# Redesigning a nanobody against a UPF0235 protein

The target, UPF0235 protein SAMN05216241_103101 from Alphaproteobacteria: MDGPWDQLADGLRLRVRAQPGAKADRIDGLHAHADGRPALKVRVRAPAQDGKANTALTAFLAKRWGLKKADVTLTAGQTGRDKTVHLRGDPAELAARLAADCE

The starting nanobody: QVQLVESGGALVQPGGSLRLSCAASGFISSISSVRWYRQAPGKEREWVAGIWFRFSFLSYEDSVKGRFTISRDDARNTVYLQMNSLKPEDTAVYYCAAEVSYSDPSVPSKDYWGQGTQVTVSS

Here is the predicted structure of the unmutated complex.
Amino acid sequence: MDGPWDQLADGLRLRVRAQPGAKADRIDGLHAHADGRPALKVRVRAPAQDGKANTALTAFLAKRWGLKKADVTLTAGQTGRDKTVHLRGDPAELAARLAADCE
Amino acid sequence: QVQLVESGGALVQPGGSLRLSCAASGFISSISSVRWYRQAPGKEREWVAGIWFRFSFLSYEDSVKGRFTISRDDARNTVYLQMNSLKPEDTAVYYCAAEVSYSDPSVPSKDYWGQGTQVTVSS
């Protein structure tokens, strides 16, 4: 099961293309980072300023996929739309949870 | 461990077509993606198109979308970039890059690059 992530021993390193200030939190499926690498497009209502969008993004993904908030962390892209999110857990189980959102 | 060789660059007239090839050898089973980049004189290298093998994802930079098509031939271990409706602004050296990803989180993904092939669109 593959998607816009790197498989790690302790989870997945997911690429995200974020859109802050949207009308609703939602996942838009596969898009790309600026360098063409596949990413999951995610809209959040929170504005971009003061890290509010980043906090909303990780919280939304944790809720969406039934993960603890502590298991969803932003590891790169704090100040841009192209982000990297670490998902802690069993890689195969995580990939299964994400699969429908990557179609 | 991966070698890439681009070919197919040529001089063509505006509106013409070319097909670039990116032939891979070495540890090709470990390649997760192939991407095309281009660099025009005096400009930074820019991403053009990409193909991801494991989940059949294709992506294109906006200015080439609808004109360029990326594809693969597994039997020849080759990725193609079909370039149609070429414009003078497509003039550049075109490079392919192959990504190899590792399961060890302390080891970053590694890109292997070809030598480049010159595309010139001019009357």

Every structure and outcome here reflects a computed view of the interface, and none was measured in a lab. Residues are numbered sequentially along each chain, without an antibody numbering scheme, and belong to the binder unless marked as the target's.

The site centered on target G36, R37 and P38, which lay against W52 in the nanobody's CDR2 loop. F55 and F57 covered target L30 and P38, framework W47 met target D35 and G36, and S59 hydrogen-bonded to that glycine's backbone. In CDR3, E99 and D111 formed salt bridges with target R37. This design served as the first lead.

## R35Y, W52L, F55M and S59T

Against the current lead, this variant was predicted to bind more weakly. R35 had sat near the like-charged target R37, so removing it might have brought relief. But the variant also gave up two aromatic rings on target P38 and altered the hydrogen-bonding S59, and no reliable binding pose emerged.

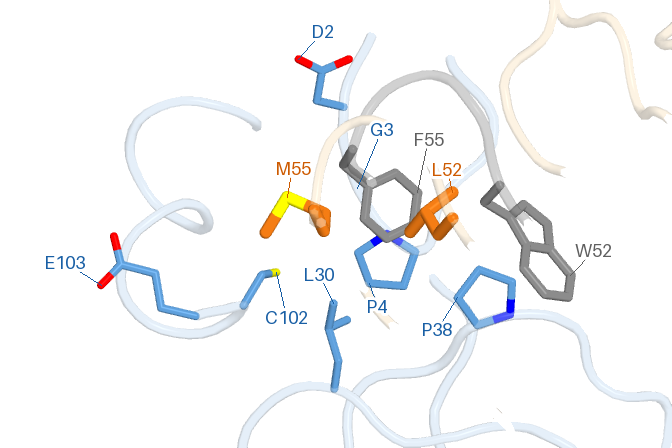
F55M and W52L near target D2, L30 and P38, with old side chains gray, new ones orange and target residues blue. Here and below, any dashes link polar atoms that lie close in one sampled model; the text follows the consensus of the predictions, so the two can differ.

## W52V, R54T, F55M and F57L

Predicted engagement of the target fell sharply with these substitutions. All three CDR2 rings on target P38 were gone, along with the arginine resting on target D2. The binder could not be placed with confidence, plausibly because the smaller side chains offered too little packing surface.

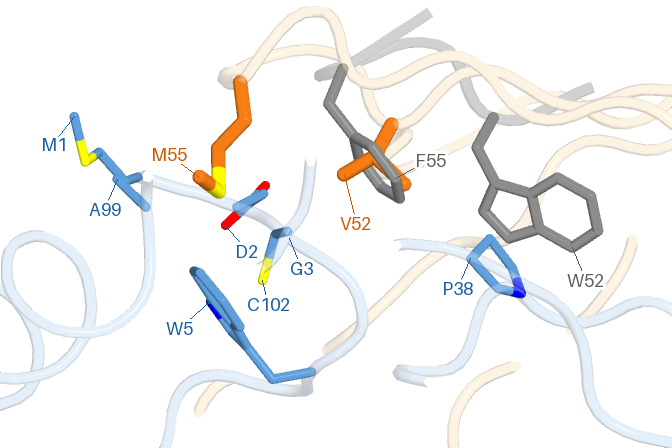
F55M and W52V near target D2, G3, W5 and P38.

## S30R and S56N

This pair was flagged for a possible loss of affinity. Neither serine had made steady contact with the target, and the variant's pose was uncertain, so the contacts offered no explanation.

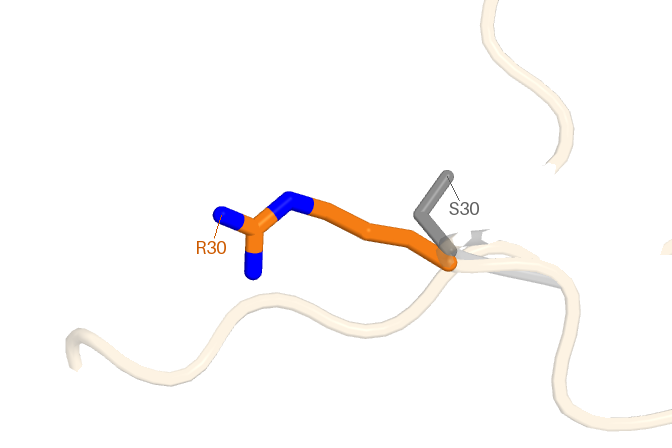
S30R, with the variant laid onto the earlier pose and no target residue close enough to draw.

## R54Q, F57L, S59T and E99D

With these changes, the binder ended up binding worse in the prediction. The original residues had met target D2, L30, P38, G36 and R37. Even the conservative E99D shortened the reach of a salt-bridging side chain, but without a dependable pose or separate tests, the cause stayed open.

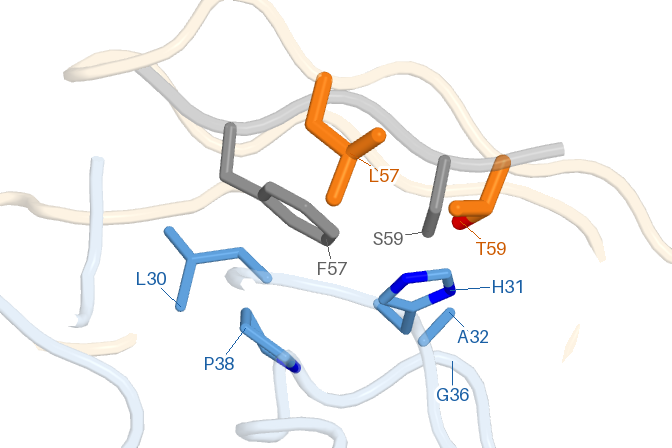
F57L and S59T near target L30, A32, G36 and P38.

## S30R and S106L

Compared with the current lead, this pair gave weaker predicted binding. The two serines, in CDR1 and CDR3, had no steady target partners, leaving both the decline and the variant's unsettled pose unexplained.

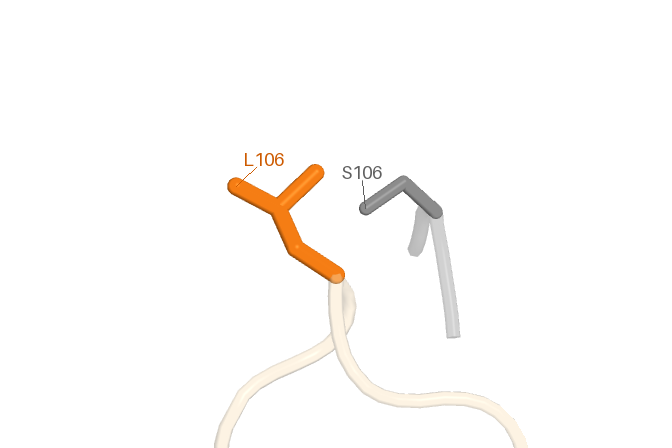
S106L, with the variant laid onto the earlier pose and no target residue within drawing range.

## I28T and P108G

Modelled engagement waned with I28T and P108G. Neither original residue had held the target, yet the pose became unreliable. Trading a rigid proline for glycine may have loosened CDR3.

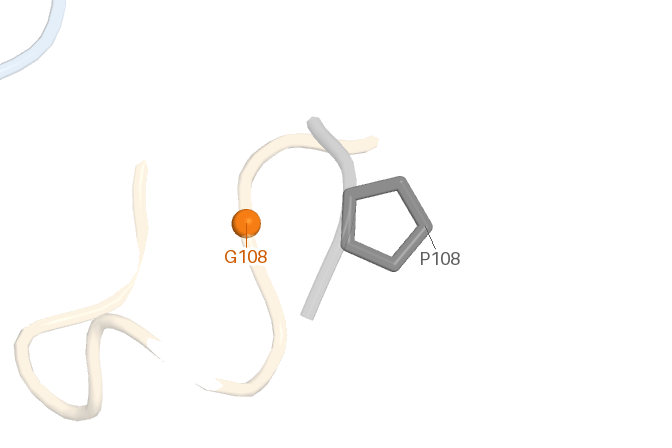
P108G, with the variant overlaid on the earlier pose and no target residue near enough to show.

## L58K and S101R

This pair registered as a possible gain in affinity. S101 had only grazed target D6, whereas R101 formed salt bridges with target D2 and D6 and hydrogen-bonded to the backbone of target W5. Those attractions apparently outweighed its closeness to the positive target R15 and R37. F57 also picked up target A32, while position 58 stayed out of steady contact. The arginine was the likelier contributor, and both substitutions entered the current lead.

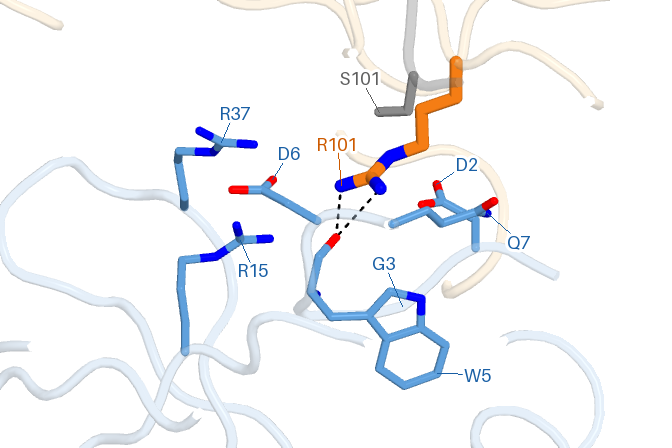
S101R near target D2, W5, D6, R15 and R37, with the old binder laid onto the new pose.

## S29F and S106L

As for S29F and S106L, the binder was predicted to bind better, and both were carried forward. S106 had by now come to rest on target A9, and leucine kept that contact with a larger nonpolar surface, a plausible match for alanine. F29 found no steady partner. Elsewhere, F55 left target D2, and R101 lost both its bridge to target D6 and its unfavorable proximity to target R15.

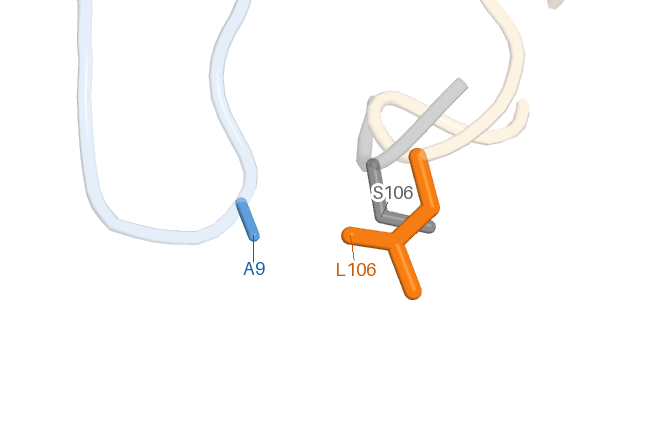
S106L beside target A9.

## W52Y, S59T, E99D and P105G

Next to the current lead, this variant was predicted to be far weaker. W52 had spanned target G36 to P38, S59 had bonded to target G36, E99 had paired with target R37, and P105 had leaned on target Q7. Most of the swaps looked mild, but together they left no trustworthy pose.

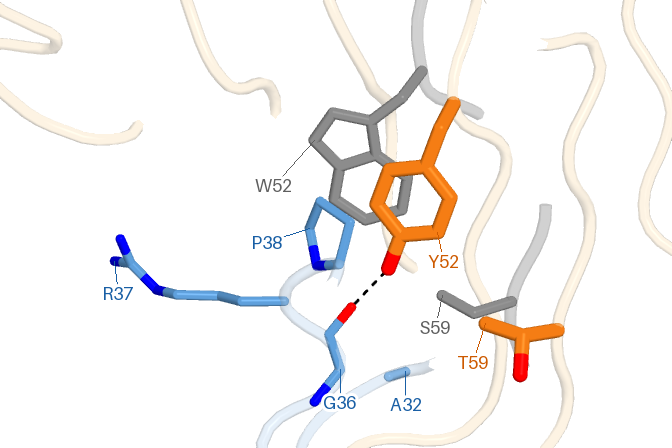
W52Y and S59T near target A32, G36, R37 and P38.

## S30R, S56N, S103P and K110E

Predicted engagement intensified with this set, and all four substitutions joined the current lead. R30 formed a salt bridge with target D2 where serine had made no steady contact. The other three had no lasting partners before or after, though proline may have stiffened CDR3. S30R and S56N had fared worse on the starting design, so their effect seemed to depend on the surrounding sequence.

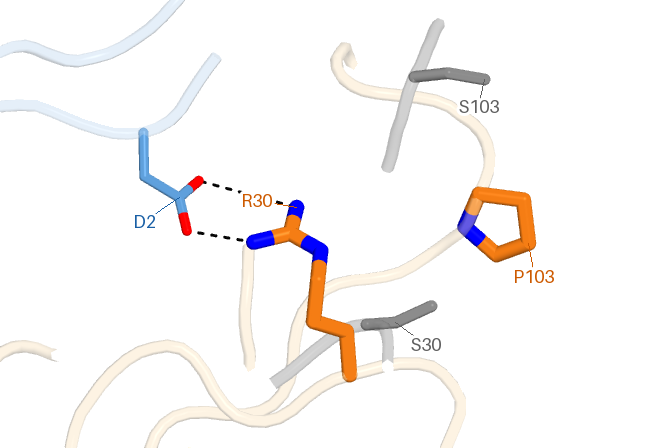
S30R and S103P, shown with target D2.

## F55L and F57L

The prediction flagged this pair for a large loss of affinity. F55 had nestled among target G3, L30, A99, C102 and E103, while F57 had covered target L30, H31, A32 and P38. The leucine variant had no convincing pose, suggesting that ring size and shape mattered beyond hydrophobicity alone.

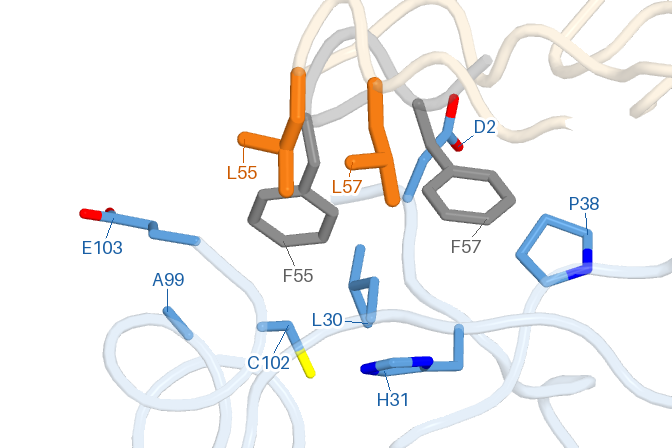
F55L and F57L near target L30, H31, P38, A99 and C102.

## R30N, S32T, R101G and L106W

With these four, the binder ended up with worse predicted binding. Both salt bridges to target D2 disappeared, and the bulkier W106 touched only target A9, where leucine had also reached target L8. New packing by T32 on target D2, F55 on target W5 and P105 on target A9 evidently did not compensate.

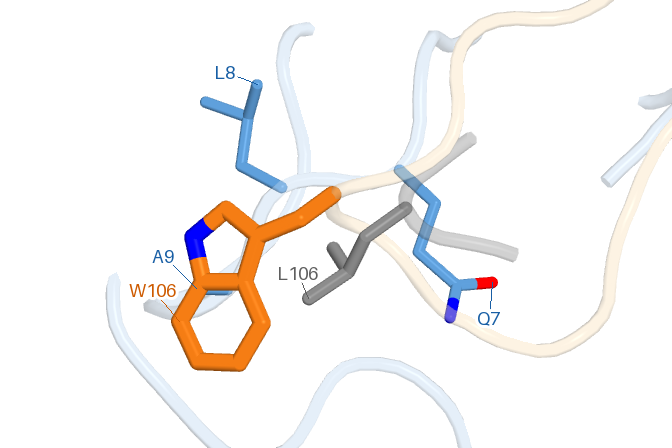
L106W beside target Q7, L8 and A9.

## R30F and W52A

Relative to the current lead, this pair was computed to bind far more weakly. Phenylalanine could not replace the salt bridge to target D2, and alanine left just a methyl group where an indole had covered target G36, R37 and P38. Either loss could have contributed to the uncertain pose.

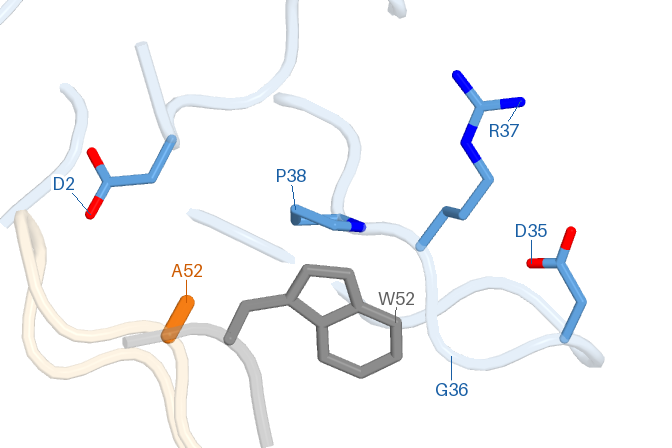
W52A near target G36, R37 and P38.

## R30M and S32D

Modelled engagement dropped steeply with R30M and S32D. Methionine lost the bridge to target D2, and aspartate put a negative charge where serine had brushed that same acidic residue, perhaps repelling it. F55 also shifted, gaining target D2 and P38 but leaving target C102 and E103.

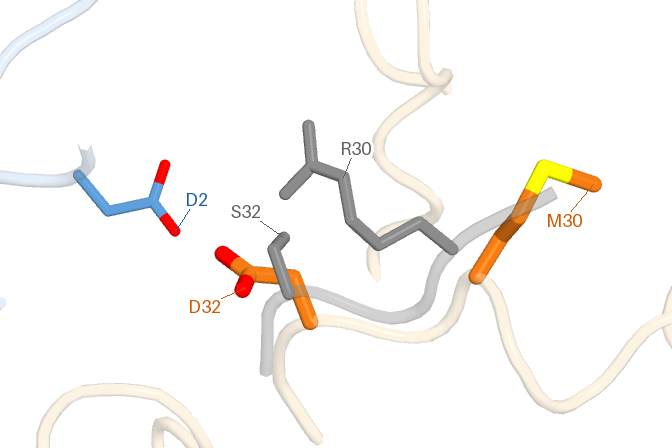
R30M and S32D, shown with target D2.

## R54M and R101L

This pair was marked as a possible affinity loss. M54 kept arginine's contact with target D2 and added target M1 and W5, and S32 and F55 gained packing too. L101, however, gave up the bridge to target D2 and merely skimmed target M1. Extra packing seemed a poor trade for positive charge.

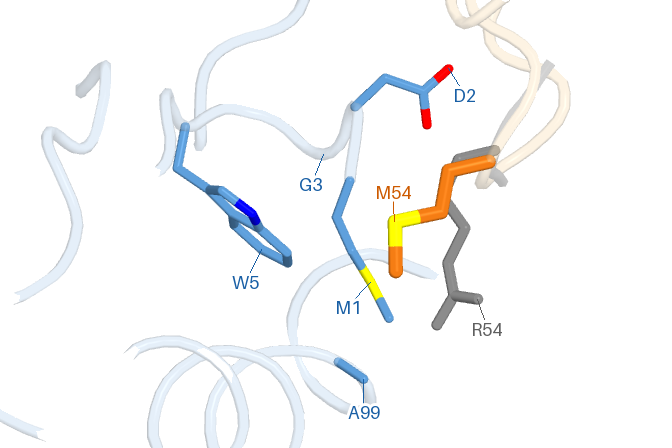
R54M near target M1, D2 and W5.

## I28T and L106T

As for I28T and L106T, predicted binding was worse. The smaller, more polar T106 retained target A9 but lost target L8. That was a plausible cause, although I28T, which made no steady contact, had also appeared in an earlier setback.

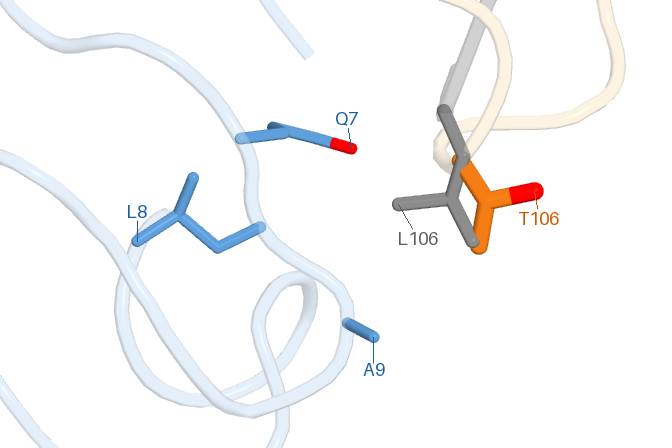
L106T beside target Q7, L8 and A9.

## F55M and F57L

Set against the current lead, this variant was far weaker in the prediction. It again removed both rings around target L30 and could not be reliably positioned. Flexible methionine apparently could not rescue the pair any more than leucine had.

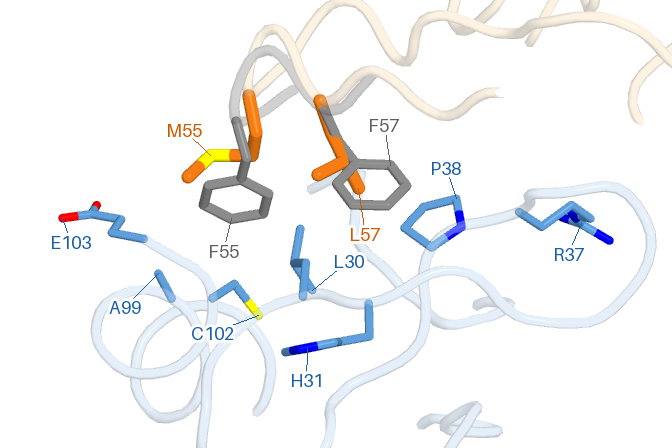
F57L and F55M near target L30, H31, P38 and C102, with the variant laid onto the earlier pose.

## S32R and E99Y

Computed engagement faded markedly with S32R and E99Y. S32 had only brushed target D2, and E99 by now scarcely reached target R37, so lost contacts explained little. The larger side chains may have crowded the interface, but the pose was too uncertain to tell.

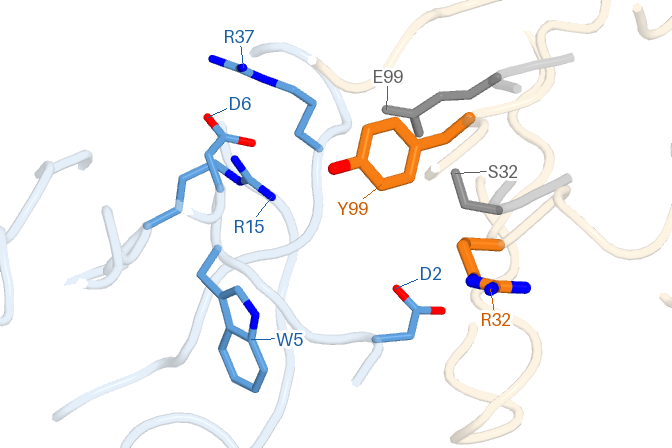
E99Y and S32R near target D2, D6, R15 and R37.

## F29S, S33A, L106T and V107I

This set was flagged for a large predicted loss of affinity. T106 again kept target A9 without target L8, while the other three positions made no steady contact before or after. R101 gained backbone hydrogen bonds to target G3 and W5, but R30 lost its bridge to target D2, and R35 came near the like-charged target R37. The substitutions may have acted partly by reshaping the loops.

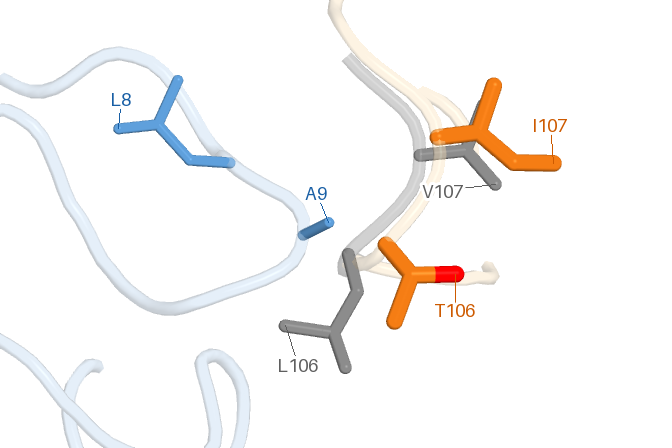
L106T and V107I near target L8 and A9, with the old binder laid onto the new pose.

## What this target wants from a binder

The best design carried S29F, S30R, S56N, L58K, S101R, S103P, S106L and K110E. It was predicted to bind far better than the start, with a confidently modelled interface.

Its sequence: QVQLVESGGALVQPGGSLRLSCAASGFIFRISSVRWYRQAPGKEREWVAGIWFRFNFKSYEDSVKGRFTISRDDARNTVYLQMNSLKPEDTAVYYCAAEVRYPDPLVPSEDYWGQGTQVTVSS

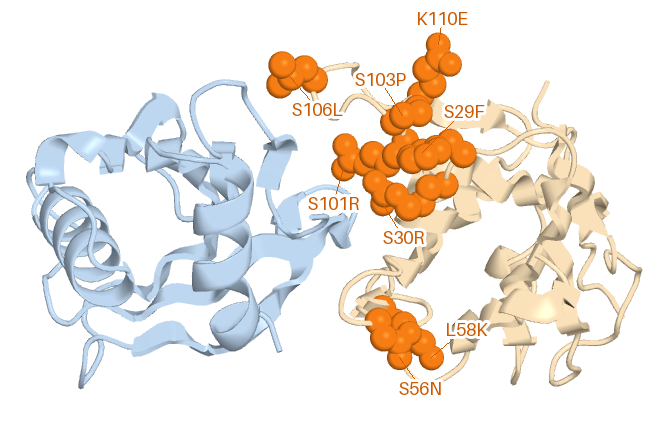
The final complex, with the target pale blue, the binder pale orange and side chains that differ from the start as orange spheres.

The predictions favored an aromatic core in CDR2: W52 over target G36 to P38, F55 between target L30 and the helical target residues A99 and C102, and F57 along target L30 to A32. W47 and the small, hydrogen-bonding S59 flanked this core at target G36.

Around it, they favored arginines at 30 and 101 to pair with target D2, with R54 packed alongside. At target L8 and A9, leucine at 106 appeared to fit better than threonine or tryptophan, while P105 rested on target Q7.

The predictions disfavored variants that shrank the aromatic residues, removed the positive charges near target D2, placed either charge at position 32, or introduced glycine into CDR3. Because every variant combined substitutions, these preferences remain inferences about individual positions.